# Changing an antibody Fv against ribosomal protein uL23c

The binder covers a surface of large ribosomal subunit protein uL23c where an N-terminal helix and strand, the hydrophobic end of another helix and an acidic C-terminal tail come together.

Target: MQIDTEIIKKPLLSDKTLRLINNNQYSFLVTKKSNKIEIKAAIEKLFNVKIKKVNTITRPIKQRRIGRFIGTKPLFKKAIITLEPNQKIQLFQEE

Starting design: VH: QVQLVQSGAEVKKPGSSVKVSCKASGYYFRFDRISWVRQAPGQGLEYLGYIQTLEDKTNYNEKFKGRVTITADKSTSTAYMELSSLRSEDTAVYYCARTPIITGQGQSDNVWGQGTMVTVSS VL: DVVMTQSPLSLPVTLGQPASISCRSSQSGVDSNGNTYLNWFQQRPGQSPRRLIYKVSNRDSGVPDRFSGSGSGTDFTLKISRVEAEDVGVYYCMQSLQGQYTFGQGTKLEIK

Modelled complex:
Amino acid sequence: MQIDTEIIKKPLLSDKTLRLINNNQYSFLVTKKSNKIEIKAAIEKLFNVKIKKVNTITRPIKQRRIGRFIGTKPLFKKAIITLEPNQKIQLFQEE
Amino acid sequence: QVQLVQSGAEVKKPGSSVKVSCKASGYYFRFDRISWVRQAPGQGLEYLGYIQTLEDKTNYNEKFKGRVTITADKSTSTAYMELSSLRSEDTAVYYCARTPIITGQGQSDNVWGQGTMVTVSS
Amino acid sequence: DVVMTQSPLSLPVTLGQPASISCRSSQSGVDSNGNTYLNWFQQRPGQSPRRLIYKVSNRDSGVPDRFSGSGSGTDFTLKISRVEAEDVGVYYCMQSLQGQYTFGQGTKLEIK
């Protein structure tokens, strides 16, 4: 089965998400239509790690007034990955 | 296995431009920093700039005063470096190199292309 | 502008003996998080460069443990505990400071 790694868009690097790394948890922005099985497979392929669990959060559509019409922001999905023990993902800053 | 394969050698006249390609193998291209470095014959290494493929963020060495442009095409996993207004002192081997922005287990490799000789002569 | 100065520029070494290469930066490269982006590269004859050490002292994957990096502030050292024939080449330090990469002039390691 081909694994679509394009569903993993980017790591989320806020103060909150960086603190979760101490608990072996990593946060990613993923495509809206992806499911936990696809996300697990994609992350394990991209980073050669074993995942204990995947939690997903889909934010609701926010309606916003822009002048005389109402626009909606695109939905995004956040994935929180918990790695198995002794597994690691390393984030690099600019060198 | 990640590899960077560069386009072939080029001979150019002063005042022209050159565009060197750097094709990456595999899925790693999206989370990469692709740097461009050159080495004139018998000389050391000189940085030109980089692109971060995740968001197409670029950074350039100020020495080149807008002569260098670095781009990436994610659909072909290829980075490009274009150097314009060529001079004889631009004669060098041009290298691309990748460094991951994010790595997993056993994935901290820095990978270099084979180099592309660009000769600028009249 | 950052200037990176390597010493020595030529380093003849007997097989099996240690080697030490010094790198001095004109300007400290410590970021707001306390990281120092000082790297070491090796270029064997006729080959592309490769990175040996990143962030002062961390070896890249596949780099033998006879290579070690140390230093702080503006003064850095690459050590090879026992030089082997495959270690011949030119060694460069490089500092990243606010997205600008500056290489030292290189140190040519030769077997005498």
């Amino acid at each position: 089965m081909q694994i679509d790694t394009e569903i993993i868009k980017k790591p989320l690097l806020s103060d909150k998400t960086l603190r979760l790394i101490n608990n072996n948890q990593y946060s990613f922005l993923v495509t809206k239509k992806s499911n936990k099985i696809e996300i697990k497979a994609a992350i394990e392929k991209l980073f050669n790690v074993k995942i204990k669990k995947v939690n997903t959060i889909t934010r609701p559509i926010k309606q916003r007034r822009i002048g005389r019409f109402i626009g909606t922001k695109p939905l995004f999905k956040k994935a929180i990955i918990t790695l198995e023990p002794n597994q690691k993902i390393q984030l690099f800053q600019e060198e | 296995q990640v590899q960077l394969v560069q386009s072939g050698a080029e001979v150019k006249k002063p005042g022209s431009s050159v565009k060197v390609s750097c094709k990456a193998s595999g899925y790693y291209f999206r989370f990469d920093r692709i740097s461009w470095v050159r080495q004139a014959p018998g000389q050391g290494l000189e940085y030109l700039g980089y692109i971060q493929t995740l968001e197409d963020k670029t950074n350039y060495n100020e020495k080149f005063k807008g002569r260098v442009t670095i781009t990436a095409d994610k659909s072909t996993s290829t980075a490009y470096m274009e150097l314009s207004s060529l001079r004889s002192e631009d004669t060098a081997v041009y290298y691309c190199a990748r460094t991951p922005i994010i790595t997993g287990q056993g994935q901290s490799d820095n990978v270099w292309g084979q180099g592309t000789m660009v000769t600028v002569s009249s | 502008d950052v200037v990176m100065t390597q010493s020595p520029l030529s380093l003849p070494v007997t097989l099996g003996q240690p080697a030490s290469i010094s790198c001095r930066s004109s300007q400290s490269g410590v970021d707001s998080n306390g990281n120092t982006y000082l790297n070491w590269f090796q270029q064997r004859p006729g080959q592309s460069p490769r990175r040996l050490i990143y962030k002062v002292s961390n070896r890249d994957s596949g780099v033998p443990d006879r290579f070690s990096g140390s230093g702080s502030g503006t003064d850095f050292t690459l050590k090879i505990s026992r030089v082997e024939a495959e270690d011949v080449g030119v060694y460069y330090c490089m500092q990243s400071l606010q997205g600008q990469y500056t290489f030292g002039q290189g140190t040519k390691l030769e077997i005498k």

Binder residues are marked HC (heavy chain) or LC (light chain), and unmarked residues belong to the target. Numbering is sequential along each chain. All structures and outcomes here are computed predictions, untested by experiment.

At the start, HC Ile102 nestles among Pro11, Phe28, Phe47, Ile89 and Leu91, while its neighbours in the CDR-H3 loop form backbone hydrogen bonds with Gln90 and Phe92. HC Arg30 pairs with Glu6, and the light chain meets the tail. Each trial changes the baseline, the best design so far.

## Trial 1: HC p.Arg30Lys + HC p.Ile101Leu + HC p.Gln105Tyr

Q: How does this variant's affinity compare with the baseline's?

A: It is predicted to fall far short and is dropped. In the baseline, HC Arg30 grips the N-terminal segment, HC Ile101 bonds to Phe92, and HC Gln105 bonds to Phe47, Asn48 and Lys88. The variant cannot be placed reliably, and no single change can be blamed.

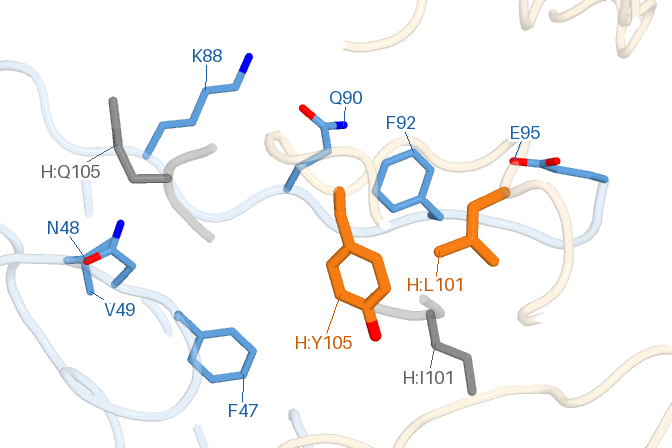
HC p.Gln105Tyr + HC p.Ile101Leu are overlaid on the earlier pose near Phe47, Asn48 and Phe92, with old side chains gray, new ones orange and target residues blue. Here and below, any dashes link polar atoms that lie close in one sampled model; the text follows the consensus of the predictions, so the two can differ.

## Trial 2: HC p.Arg33Phe + LC p.Tyr37Leu + LC p.Tyr54Trp

Q: Is binding preserved in this variant?

A: Yes, predicted binding is essentially preserved, and the baseline stays. LC Leu37 keeps Glu94 but loses the tyrosine's contacts with Gln93 and Glu95. LC Trp54 rests more fully against Phe92, while HC position 33 only grazes the tail either way. Gains and losses may cancel.

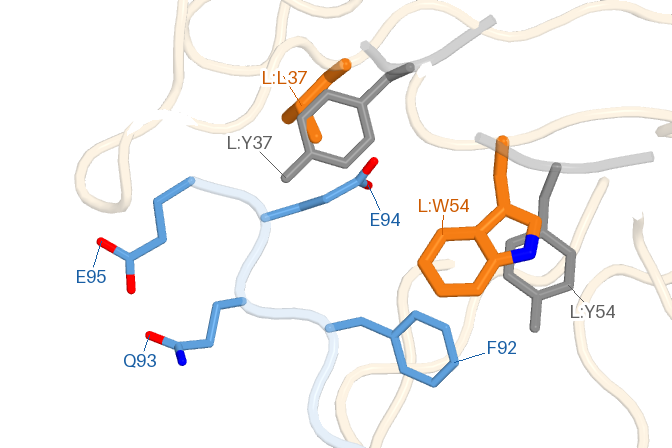
LC p.Tyr37Leu + LC p.Tyr54Trp appear beside Phe92 through Glu95.

## Trial 3: HC p.Asp32Tyr + HC p.Gln52Glu + LC p.Asp60Ala

Q: Does this variant outperform the baseline at binding?

A: No, it is predicted to underperform badly and is discarded. None of the original residues touches the target consistently, and the variant has no dependable pose, so contacts do not explain the loss.

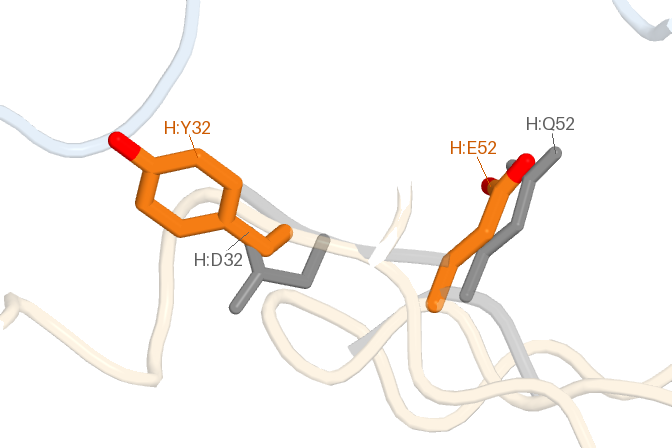
HC p.Asp32Tyr + HC p.Gln52Glu are overlaid on the earlier pose, with no target residue close enough to draw.

## Trial 4: HC p.Gly104Ala + HC p.Gln107Asn + LC p.Ser96Arg

Q: Is the effect on affinity positive, negative or null?

A: Negative, as modelled, so the baseline stands. Beforehand, HC Gly104 skims Phe47 and Lys88, HC Gln107 bonds to the Leu46 backbone, and LC Ser96 touches Glu95. The shorter asparagine might not reach Leu46, but the new pose is too uncertain to tell.

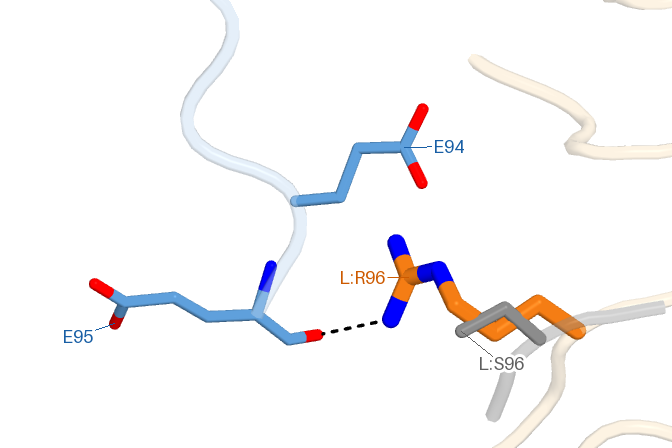
LC p.Ser96Arg is shown with Glu94 and Glu95.

## Trial 5: HC p.Pro100Arg

Q: How does HC p.Pro100Arg compare with the baseline in affinity?

A: It is predicted to outperform the baseline and replaces it. The proline only brushes Phe92, whereas arginine hydrogen-bonds to the Leu46 backbone. A long, positive donor plausibly suits the exposed carbonyls at a helix end. The gain comes despite lost contacts elsewhere, including the salt bridge from HC Glu55 to Lys10.

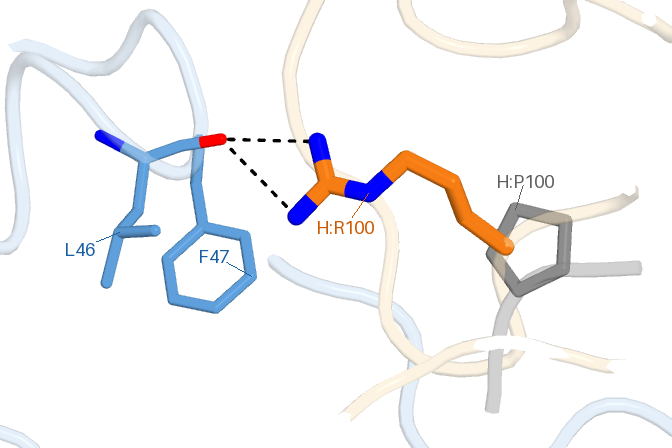
HC p.Pro100Arg is shown with Leu46 and Phe47.

## Trial 6: HC p.Gln105Pro + HC p.Asn110Gln + LC p.Tyr101Arg

Q: Does binding survive these changes?

A: It survives and improves in the prediction, so all three are carried forward. HC Pro105 keeps Asn48 and Val49 but gives up the glutamine's bonds to Phe47 and Lys88. HC position 110 stays out of steady contact, and LC Arg101, like the tyrosine, only skims the tail. Proline may stiffen the loop and arginine may complement the tail's charge, but neither effect is isolated.

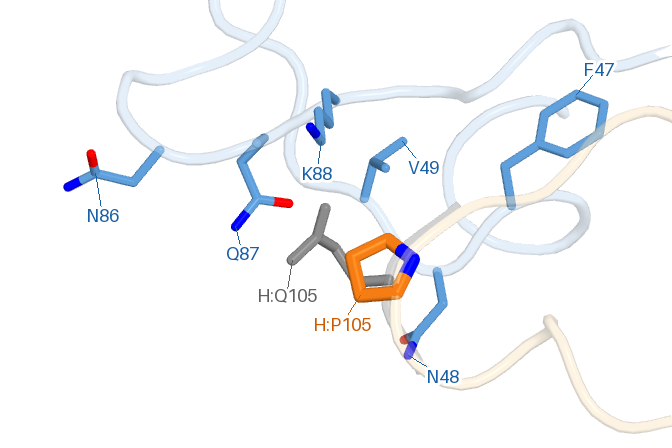
HC p.Gln105Pro appears among Phe47, Asn48, Val49 and Lys88.

## Trial 7: HC p.Ile101Thr + HC p.Ser108Asn

Q: Does this pair bind better than the baseline?

A: Yes, it is expected to, and it becomes the baseline. HC Thr101 retains the backbone bond to Phe92 and now also lies against that residue, as does HC Ile102. HC Thr99 gains contact with Glu95, while HC position 108 has no steady partner before or after. Closer packing along the tail may explain the pair's gain.

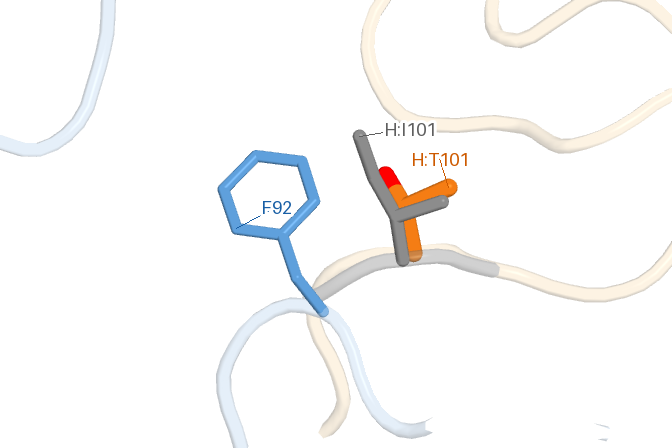
HC p.Ile101Thr is shown beside Phe92.

## Trial 8: HC p.Gln107Leu

Q: Is the effect of HC p.Gln107Leu on affinity positive, negative or null?

A: The computed effect is negative, so glutamine stays. Leucine still leans on Phe47 and Asn48, but its side chain cannot hydrogen-bond to the Leu46 backbone. Packing alone seems insufficient here.

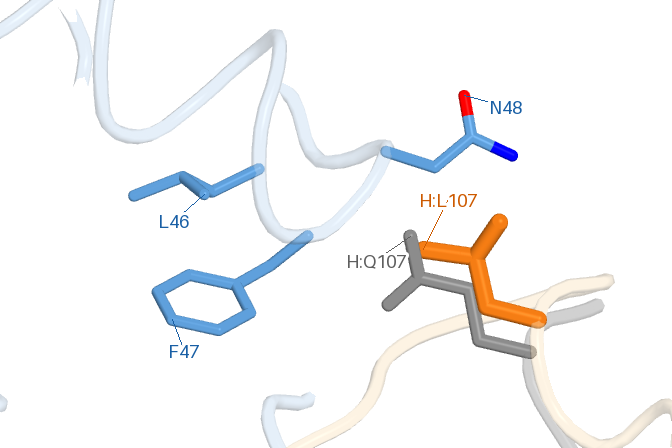
HC p.Gln107Leu appears with Leu46, Phe47 and Asn48.

## Trial 9: HC p.Pro105Ile + LC p.Ser96Asn

Q: Where does this variant's affinity stand against the baseline's?

A: Far below it, by prediction, and neither change is kept. In the baseline, the HC Pro105 backbone bonds to Asn48 and LC Ser96 bonds to the Glu95 backbone. Without a trustworthy pose for the variant, the fate of these bonds is unknown.

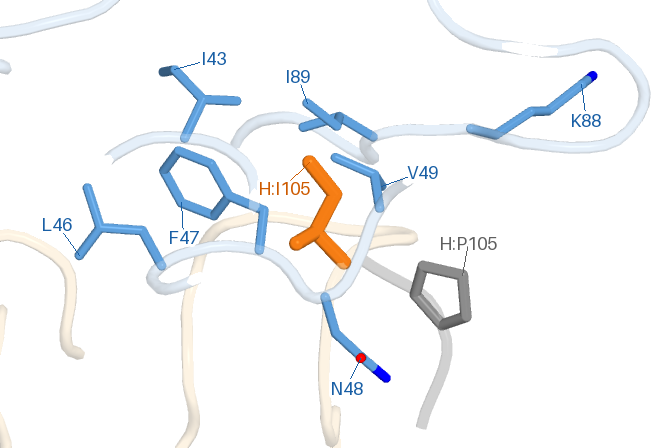
HC p.Pro105Ile is overlaid on the earlier pose near Phe47, Asn48, Val49 and Lys88.

## Trial 10: HC p.Leu54Tyr

Q: Is binding preserved with HC p.Leu54Tyr?

A: No, predicted binding is reduced, and leucine stays. Tyrosine keeps the contacts with Lys10 and Phe92, and adds both packing against Pro11 and a hydrogen bond to its backbone. These contacts do not explain the loss: a busier interface need not be a better one.

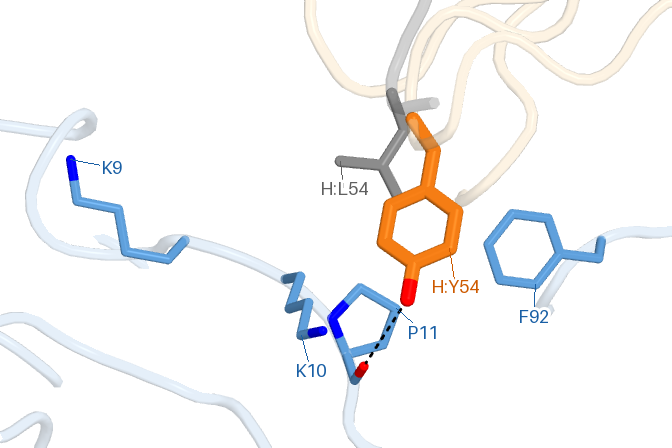
HC p.Leu54Tyr is shown with Lys10, Pro11 and Phe92.

## Trial 11: HC p.Arg30Val + HC p.Glu55Gln

Q: Does this variant outperform the baseline?

A: No, it underperforms in modelled binding and is set aside. HC Val30 merely grazes Lys9, losing arginine's salt bridge to Glu6 and its bonds to the Thr5 and Ile8 backbones. HC Gln55 loses only a faint touch on Lys10, so removing the arginine is the likelier cause.

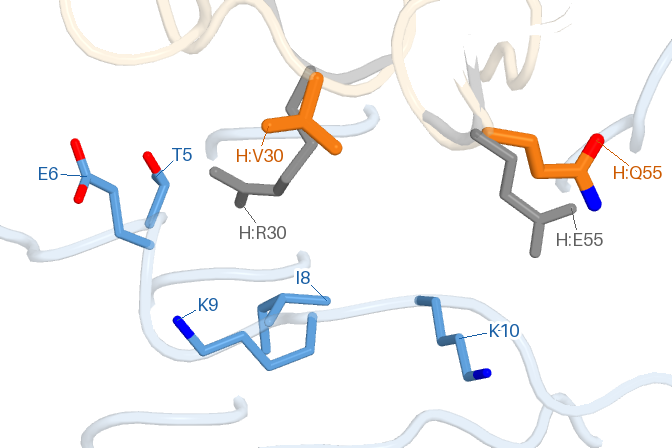
HC p.Arg30Val + HC p.Glu55Gln appear with Thr5, Glu6, Ile8, Lys9 and Lys10.

## Trial 12: HC p.Gly104Met + HC p.Pro105Glu + LC p.Tyr37Asn

Q: Do these changes raise affinity, lower it or leave it alone?

A: They lower predicted affinity sharply and are rejected. HC Met104 settles against Val49 and Gln87, where glycine makes little contact. HC Glu105 trades the Asn48 bond for one to Lys88, and LC Asn37 loses Glu95. New bonds form elsewhere, but HC Thr101 and HC Ile102 stop packing against Phe92, suggesting a less favorable seating of the loop.

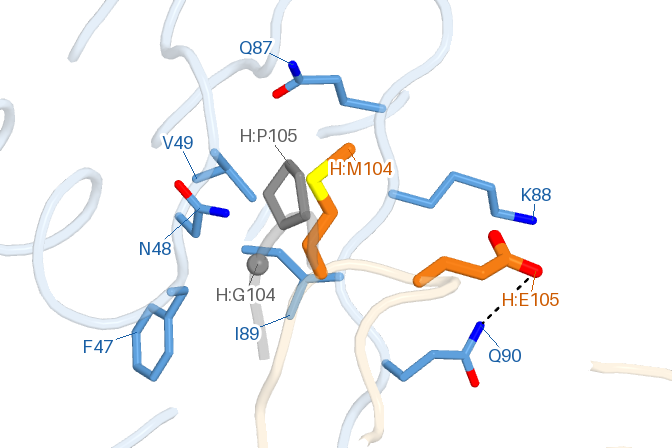
HC p.Pro105Glu + HC p.Gly104Met appear near Val49, Gln87, Lys88 and Gln90, with the old binder overlaid on the new pose.

## Trial 13: HC p.Arg100Pro

Q: How does HC p.Arg100Pro compare with the baseline?

A: It falls short in predicted affinity, so arginine stays. Arginine now touches Leu46 only lightly, and proline has no lasting contact, though HC Gln110 gains a bond to Glu95. The result agrees with trial 5, but so faint a contact suggests that charge or loop shape also matters.

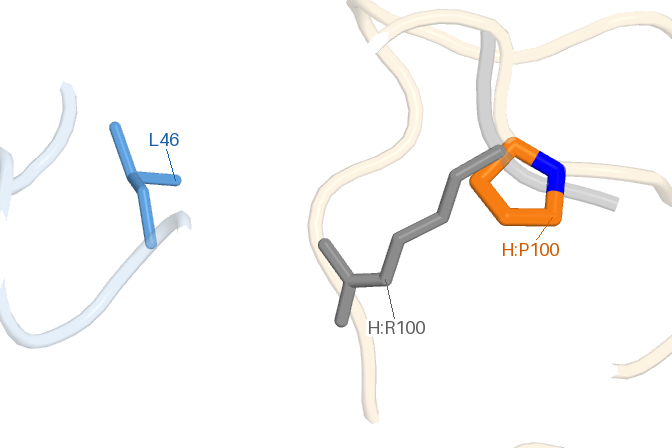
HC p.Arg100Pro is shown beside Leu46.

## Trial 14: HC p.Pro105Ile

Q: Is binding preserved with HC p.Pro105Ile alone?

A: No, computed binding is greatly reduced, and proline is retained. The baseline's backbone bond to Asn48 cannot be followed because the variant finds no reliable pose. This change suffices for a large loss without its trial 9 partner. Perhaps the loop's turn tolerates a bulky, branched residue poorly.

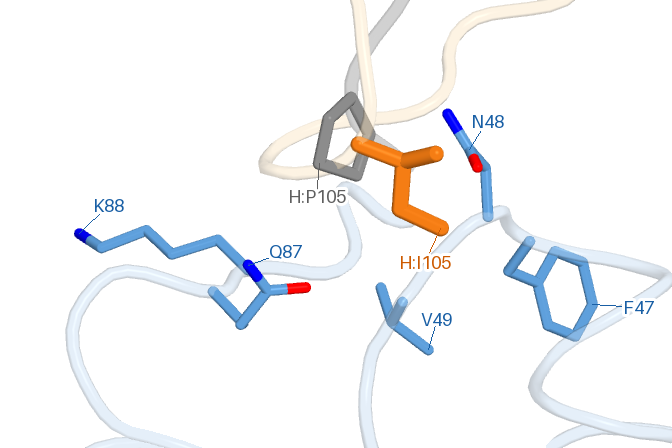
HC p.Pro105Ile is overlaid on the earlier pose beside Asn48, Val49 and Gln87.

## Trial 15: HC p.Arg30Gly + HC p.Leu54Glu

Q: Does this pair beat the baseline at binding?

A: No, it is predicted to underperform and is not adopted. Neither new residue holds a steady contact. Arginine's bonds to Thr5, Glu6 and Ile8 vanish, as does leucine's packing on Lys10 and Phe92, and CDR-H3 also loses packing on Phe92. Either change could be responsible.

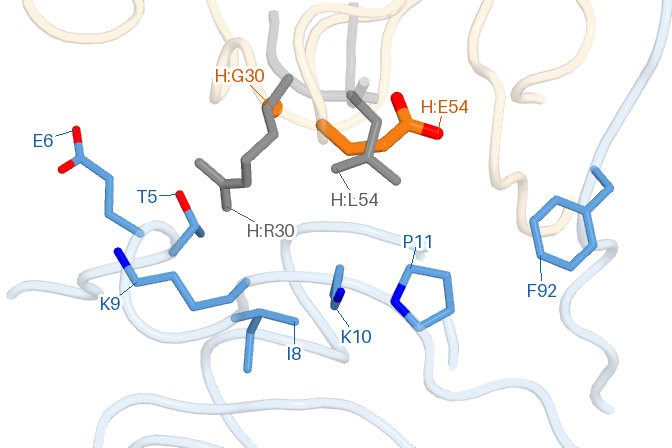
HC p.Arg30Gly + HC p.Leu54Glu appear with Thr5, Glu6, Ile8, Lys10 and Phe92.

## The resulting design

The best design comes from trial 7 and is predicted to bind far better than the start. It carries HC p.Pro100Arg + HC p.Ile101Thr + HC p.Gln105Pro + HC p.Ser108Asn + HC p.Asn110Gln + LC p.Tyr101Arg.

Final design: VH: QVQLVQSGAEVKKPGSSVKVSCKASGYYFRFDRISWVRQAPGQGLEYLGYIQTLEDKTNYNEKFKGRVTITADKSTSTAYMELSSLRSEDTAVYYCARTRTITGPGQNDQVWGQGTMVTVSS VL: DVVMTQSPLSLPVTLGQPASISCRSSQSGVDSNGNTYLNWFQQRPGQSPRRLIYKVSNRDSGVPDRFSGSGSGTDFTLKISRVEAEDVGVYYCMQSLQGQRTFGQGTKLEIK

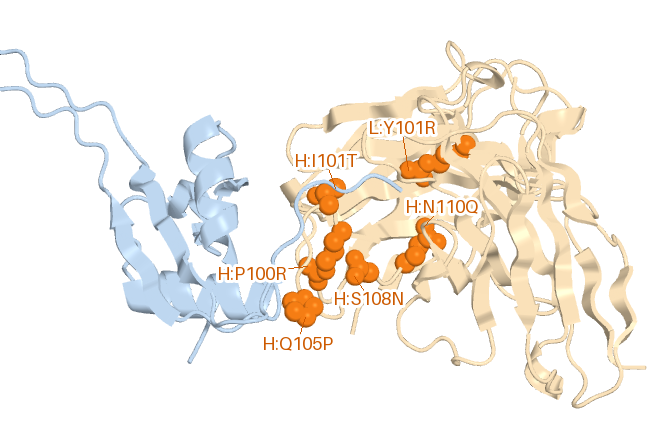
The whole complex shows the target in pale blue, the binder in pale orange and side chains that differ from the start as orange spheres.

## What this target wants

The predictions favor a CDR-H3 that pairs its backbone with Gln90 and Phe92 and sets hydrophobic HC Ile102 among Pro11, Phe47, Leu91 and Phe92. Single changes support arginine at HC 100, hydrogen-bonding glutamine at HC 107, leucine over tyrosine at HC 54, and proline over isoleucine at HC 105.

Around this core, the favored design meets acidic residues with arginines: HC Arg30 pairs with Glu6, and HC Arg33 and LC Arg101 with Glu95. These positions are varied only in combinations, and one that removes HC Arg33 is about neutral.

The predictions argue against losing the hydrogen bond to Leu46, stripping the contacts around Glu6, or loosening the packing on Phe92. They also counsel caution about enlarging HC Gly104 or replacing HC Pro105, even when the change adds contacts.